Interviewer: What chemical problem does this site on the universal stress protein UspA-like protein pose?

Designer: A binder has to cover an exposed strand edge and the neighbouring helices and loops, where greasy side chains lie among charged ones that are costly to strip of water. All structures and outcomes here are computational predictions, judged at the interface, not measurements.

Interviewer: The target sequence is: MLYRHILAAYDGSEQARHALREAVRIADAGGGTKLTVLHVAPVPAGFAGDMLFTPAVSPEDELQRASKLLKEAEEAARGIVRFKAELAYGAPGPVILEYARAYGCDLIVLGSRGLGKLREMLLGSVSHHVVQHATVPVLIVKKAGRR

The starting minibinder, our initial reference, is: MISEFLIKIMLMALEKDDPRDSKHIALYKGHLVKFEIKKEDGKPSFYAILTPEATKEFKKDFGLGEPKFIDENNDSYYKLPSEEKMKKLLDKVL

Co-folded model of the target and the binder:
């Protein structure tokens, strides 16, 4: 068994979908590999300081958004016996790194970019941060190349 | 408050029988802290779930007693006395 516990970060972007499919392929080939898919949601925005907190989305809208993403992950990972989908709130890079450390993930799988797409950048900010600080292999999955 | 926002999400997820969304993870002072609302005897039960490292750092500060159980990952499950206690802990870690 090459990897014991794969952590795949997922934000619903096209790049993340490719990364998730690759993580599932690797986990399936492992014959008992655990796969965790982690979505890290931003903390709902409010006014800074002593101003009133005004969330950008309703609790109902956030539940629908998060549930959709976690369901997509579950569907993509059908057939993986040891599968978990997890939801966290916070800064994605640090959460991904600490999750991998705390639960013994030995591979982190990411898309090259997230929802904020800068075509000229090779890596999004989360992927760059994880690559820079990870103590385990990081697999960056890019969209299939065109010729 | 962010804690009320998250608890409402977890309670709505519990009503829909969606166990994926009735848990939330936060990063607090470099450690993961999890919160979960479960249906027990037809009523919501509130849990704080701490890794061994988080337990060492925060069990006393969070006012947690003995864990209800410890799982296969060595995470300690602390049943909270109330929704209000969960709000206080969420407000502390977020």

Say whether binder Ile9 to Pro with Asp21 to Pro raises predicted binding.

Designer: It does, and this mutant becomes the reference. In the first helix, Pro9 keeps target Leu63 but loses Pro59 and Glu62. In the following loop, Pro21 touches target Ser67 without the old hydrogen bond. Binder Lys23 gains a salt bridge to target Glu86, but these mixed changes don't clearly explain the improvement.

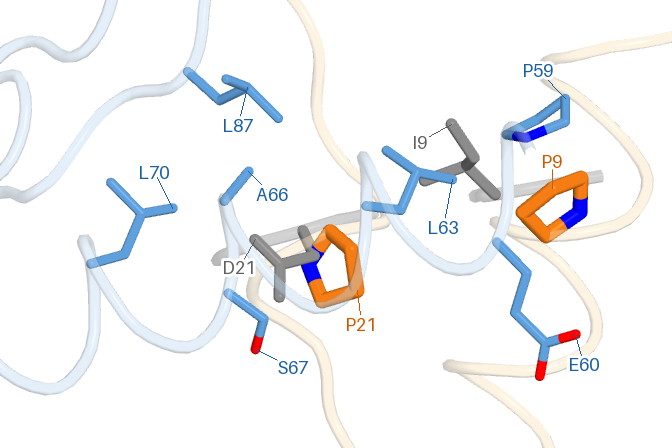
Ile9 to Pro and Asp21 to Pro, with old side chains gray, new ones orange, and target residues including Leu63 and Ser67 blue. Throughout, dashed lines are the polar contacts of just the one model drawn; some don't hold up in repeat predictions, and the text doesn't count them.

Interviewer: Is Phe5 to Ile with Glu66 to Asp bad news for binding?

Designer: Neither good nor bad in the prediction, so the reference stays. Ile5 keeps the first helix against target Pro59 and adds Pro44, suggesting that a ring is dispensable here. Binder loop position 66 has no lasting contact either way.

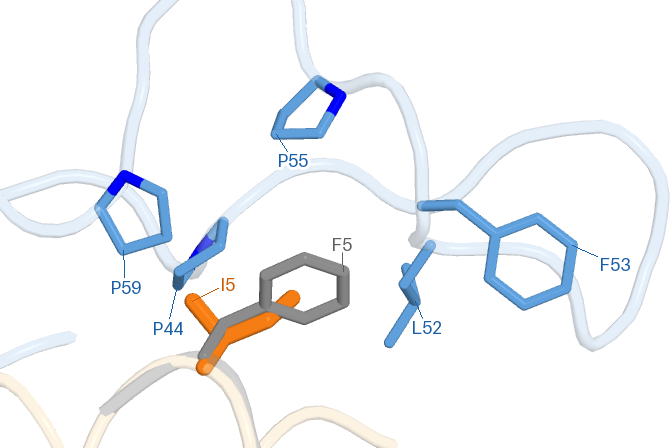
Phe5 to Ile, with target Pro44 and Pro59.

Interviewer: Tighter or looser binding after Ile2 to Leu and Asp75 to Tyr?

Designer: Far looser, as modelled. Binder position 2 shifts from target Phe47 to Pro44. On the fifth strand, Tyr75 trades aspartate's hydrogen bond with target Tyr103 for one to the Ala102 backbone, and binder Lys34 loses Tyr103. The bulky ring may disturb that corner, though neither mutation is isolated.

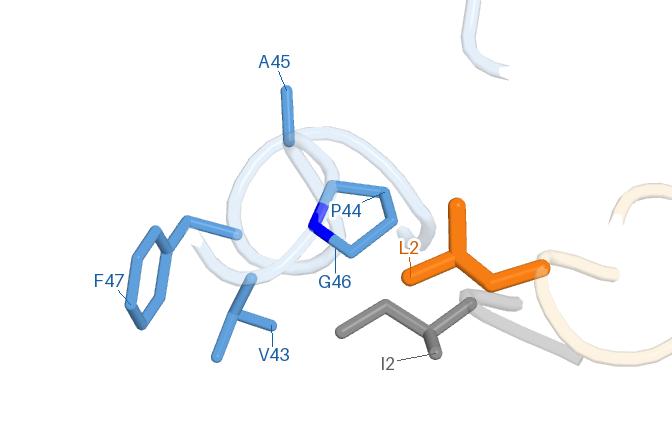
Ile2 to Leu, with target Pro44 and Phe47.

Interviewer: Do Phe5 to Lys, His24 to Ser and Glu53 to Lys raise binding?

Designer: They don't; predicted binding is flat. Lys5 still meets target Pro59, and Ser24, on the first strand, still meets target Tyr89. In the second helix, Lys53 replaces a salt bridge to target Arg101 with a like-charge pairing, so that bridge may matter little, or its loss is offset.

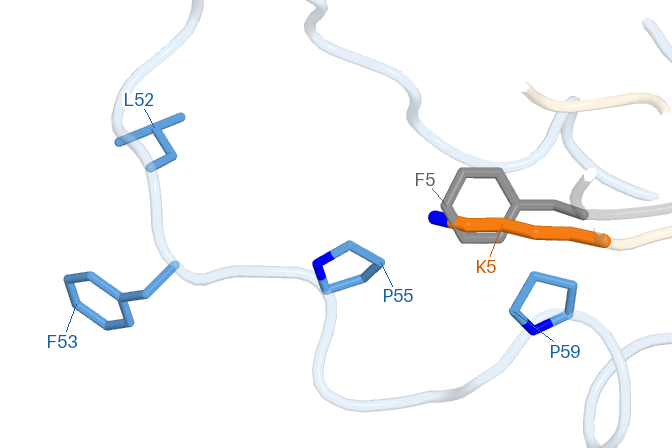
Phe5 to Lys, with target Pro55 and Pro59.

Interviewer: Are Lys16 to Phe, Lys34 to Leu and Leu32 to Glu bad news?

Designer: Yes, very bad for predicted binding, and the mutant can't be placed reliably, so its contacts are unknown. In the reference, helical Lys16 has no stable partner, while second-strand Leu32 lies against target Glu98, Tyr99 and Tyr103, and binder Lys34 bonds to target Glu86 and Tyr103. Putting an acid beside Glu98 while removing those bonds could plausibly undo this patch.

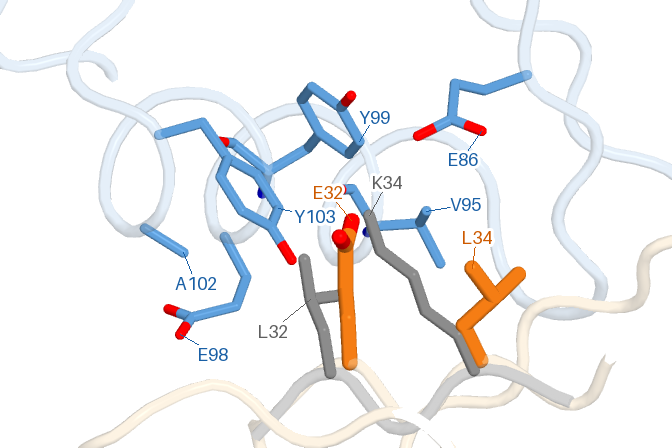
Leu32 to Glu and Lys34 to Leu, laid onto the reference pose, with target Glu86, Glu98 and Tyr103.

Interviewer: Tighter or looser after Ala26 to Ser, His31 to Arg and Lys34 to Arg?

Designer: Neither, really, by prediction. Among these strand residues, Ser26 sits more fully against target Tyr89, and Arg31 gains a salt bridge to target Glu98, though near the positive Arg101. Arg34 loses lysine's bonds to target Glu86 and Tyr103. Gains and losses may cancel.

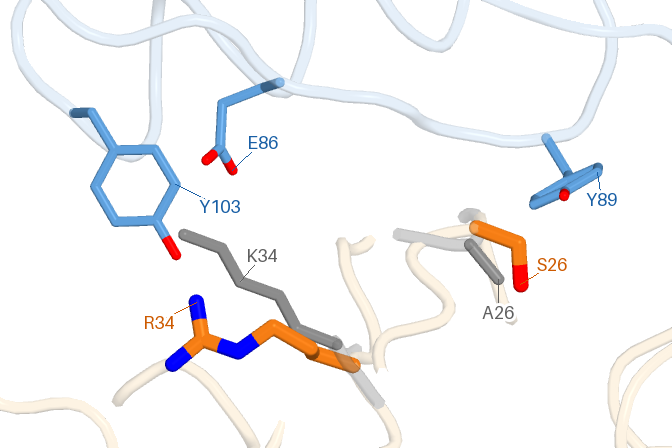
Lys34 to Arg and Ala26 to Ser, with target Glu86, Tyr89 and Tyr103.

Interviewer: Say whether Phe5 to Ile, Lys23 to Gln and Thr51 to Met raise binding.

Designer: They don't; computed binding stays about level. Ile5 again adds target Pro44, and loop residue Met51 reaches target Ala102 and Tyr103. However, neutral Gln23 gives up the first strand's salt bridge to target Glu86, and binder Arg20 slips off target Leu70 and Lys71.

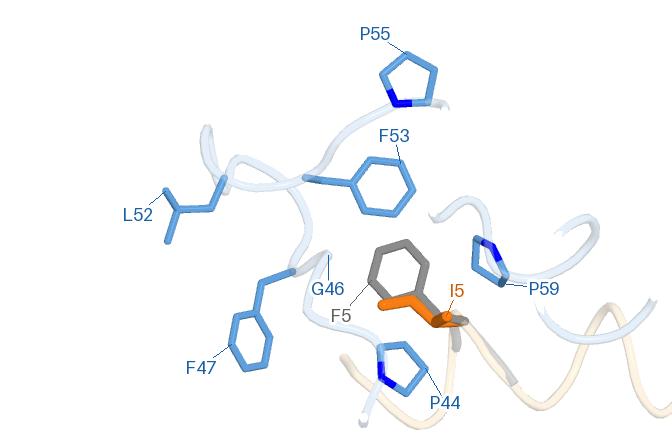
Phe5 to Ile, with target Pro44, Phe47 and Pro59.

Interviewer: Is Met12 to Lys with Ile25 to Leu bad news?

Designer: No, it's good news for predicted binding, and both mutations enter the reference. Leu25 keeps the backbone hydrogen bonds to target Leu87 and Tyr89 that pair the two strands. It still rests on target Ala88 and Tyr99, but loses packing against Glu86 and Leu87. Neither residue at helical position 12 holds a steady contact, so the contacts leave the gain unexplained.

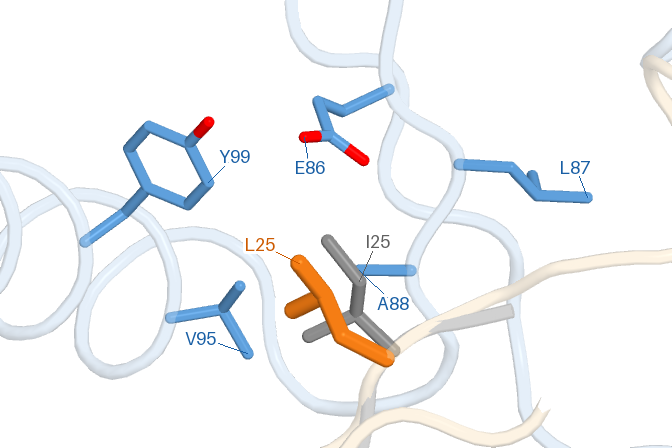
Ile25 to Leu, with target Leu87, Ala88 and Tyr99.

Interviewer: Tighter or looser after Pro9 to Ile, Leu25 to Ile and Ala26 to Phe?

Designer: Tighter, as predicted, making this the reference. Ile9, better suited to a helix than proline, regains target Glu62, and binder Phe5 picks up target Val57, Ser58 and Glu62. Ile25 recovers its packing against target Glu86 and Leu87. Phe26 lies against target Tyr89, which alanine only grazed. Fuller nonpolar contact probably helps, but no single mutation can take the credit.

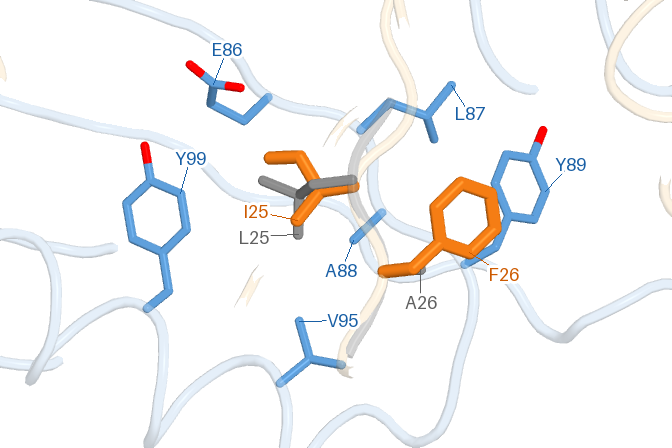
Leu25 to Ile and Ala26 to Phe, with target Leu87, Tyr89 and Tyr99.

Interviewer: Do Lys23 to Trp and His24 to Leu raise binding?

Designer: They don't; they lower predicted binding sharply. Trp23, like the lysine, hardly reaches the target. Leu24 keeps target Tyr89 but loses Leu87, and the binder's first helix loses target Val43, Pro44 and Val57. Gln23 and Ser24 are tolerated in earlier mutants, so the trouble may be fitting these greasier replacements.

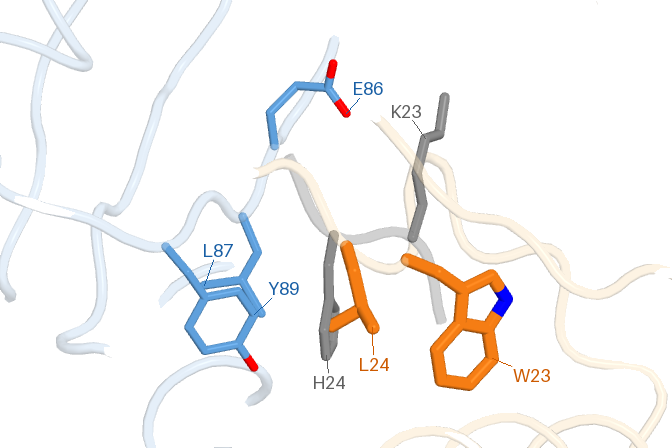
His24 to Leu and Lys23 to Trp, with target Glu86, Leu87 and Tyr89.

Interviewer: Is Lys12 to Met with Leu32 to Val bad news?

Designer: No, neither good nor bad, as computed. In this reference Lys12 forms a salt bridge with target Glu60, which methionine exchanges for contact with Leu63. The shorter Val32 loses target Tyr99 but keeps Glu98 and Tyr103, so a smaller aliphatic group seems acceptable.

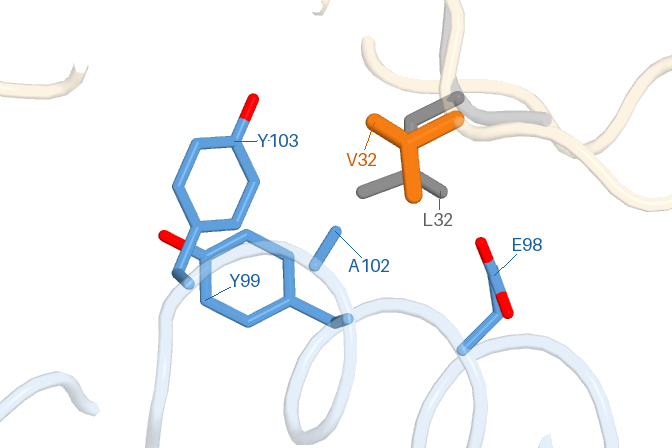
Leu32 to Val, with target Glu98, Tyr99 and Tyr103.

Interviewer: Tighter or looser after Lys12 to Met with Thr55 to Ser?

Designer: Neither, in the prediction. Met12 makes the same exchange, and position 55, in the binder's second helix, has no regular partner before or after. Nonpolar contact at position 12 appears to be worth about as much as the salt bridge in this setting.

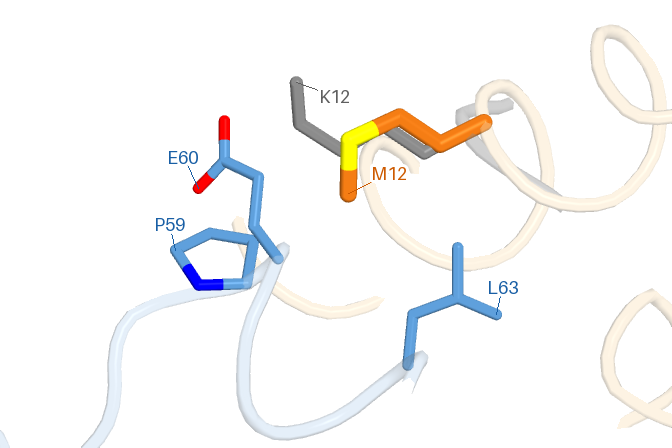
Lys12 to Met, with target Pro59, Glu60 and Leu63.

Interviewer: Say whether Ala13 to Leu with Ile25 to Gln raises binding.

Designer: It doesn't; predicted binding falls. Helical Leu13 loses alanine's faint touch on target Leu63. Gln25 keeps the strand pairing and adds hydrogen bonds to target Glu86 and the Leu87 backbone, but these may not repay burying an amide against Ala88 and Tyr99. The binder's first helix also loses target Val43, Pro44 and Val57.

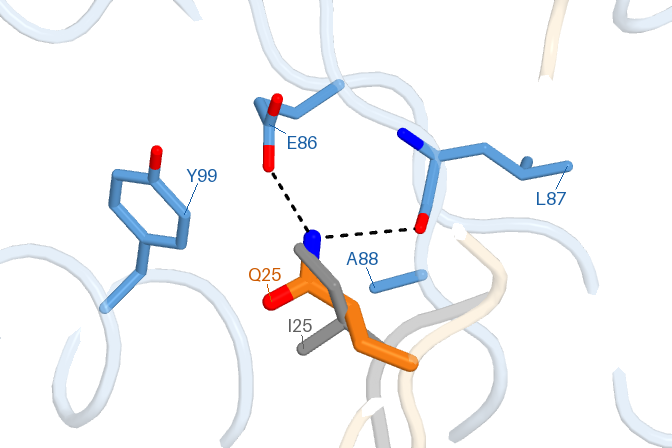
Ile25 to Gln, with target Glu86, Ala88 and Tyr99.

Interviewer: Are Met1 to Tyr, Lys23 to Arg and Ile25 to His bad news?

Designer: Yes, modelled binding is weaker. Binder positions 1 and 23 make little or no contact either way. His25 keeps the strand pairing but exchanges packing against target Leu87 for another hydrogen bond to its backbone. A polar side chain at position 25 is again the likely cost.

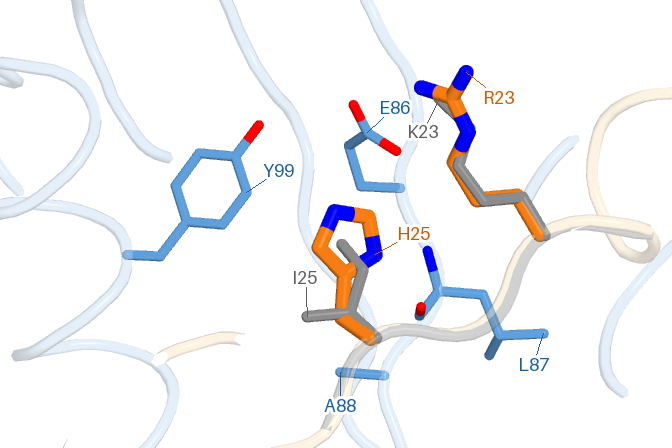
Ile25 to His and Lys23 to Arg, with target Glu86, Leu87 and Tyr99.

Interviewer: Tighter or looser after Leu27 to Glu and Leu32 to Tyr?

Designer: Far looser, by prediction. On the first strand, Glu27 loses leucine's contact with target Pro94 and Val95 and stays beside Glu98, which probably repels it. Tyr32 keeps leucine's partners and adds hydrogen bonds to the backbone of target Val95 and Tyr99, but binder Asn73 loses target Tyr103. Charge, bulk or both could be responsible.

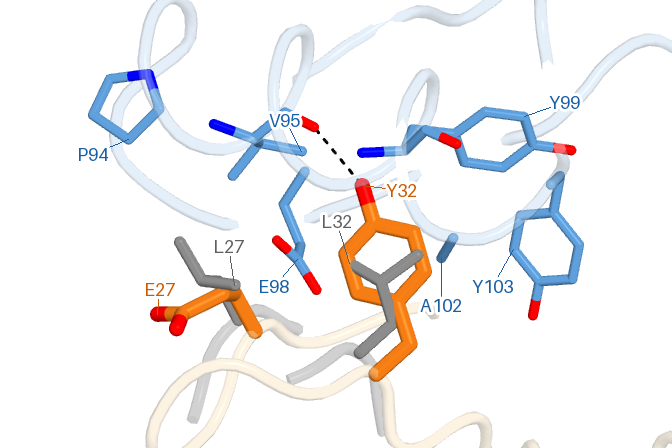
Leu32 to Tyr and Leu27 to Glu, with target Pro94, Val95, Glu98 and Tyr99.

Interviewer: Which design ranks best overall?

Designer: The one that differs from the start by Met12 to Lys, Asp21 to Pro and Ala26 to Phe. It ranks far above the start, with a confidently predicted interface.

Its sequence is: MISEFLIKIMLKALEKDDPRPSKHIFLYKGHLVKFEIKKEDGKPSFYAILTPEATKEFKKDFGLGEPKFIDENNDSYYKLPSEEKMKKLLDKVL

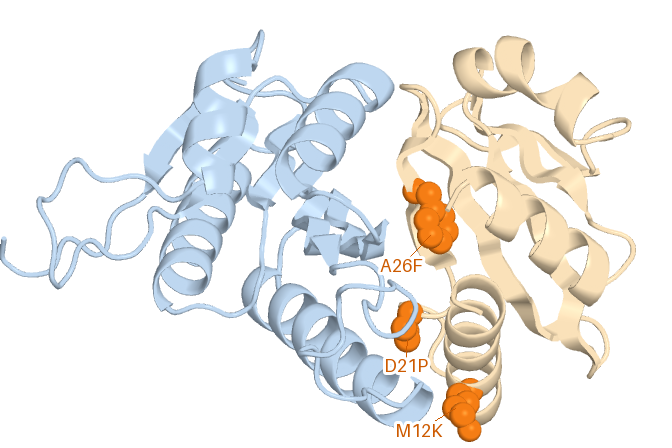
The final complex, with the target pale blue, the binder pale orange, and side chains that differ from the start as orange spheres.

Interviewer: What does this target want from a binder?

Designer: The predictions favor a strand paired with target Leu87 and Tyr89, with isoleucine or leucine at binder position 25 over target Ala88 and Tyr99. In the best design, binder His24 and Phe26 both meet target Tyr89, while aliphatic Leu27 and Leu32 cover the target helix from Pro94 to Tyr103. Binder Ile2, Phe5 and Ile9 supply nonpolar contact around target Val43, Pro59 and Leu63.

Polar links complete the site: binder Lys34 and Asp75 to target Tyr103, and binder Lys12 and Lys16 to target Glu60, although methionine serves about equally at position 12. The predictions argue against polar side chains at binder position 25, acids at 27 or 32, tyrosine at 32 or 75, and greasy replacements at 23 and 24. Each warning rests on combined mutations, so the individual culprits remain inferences.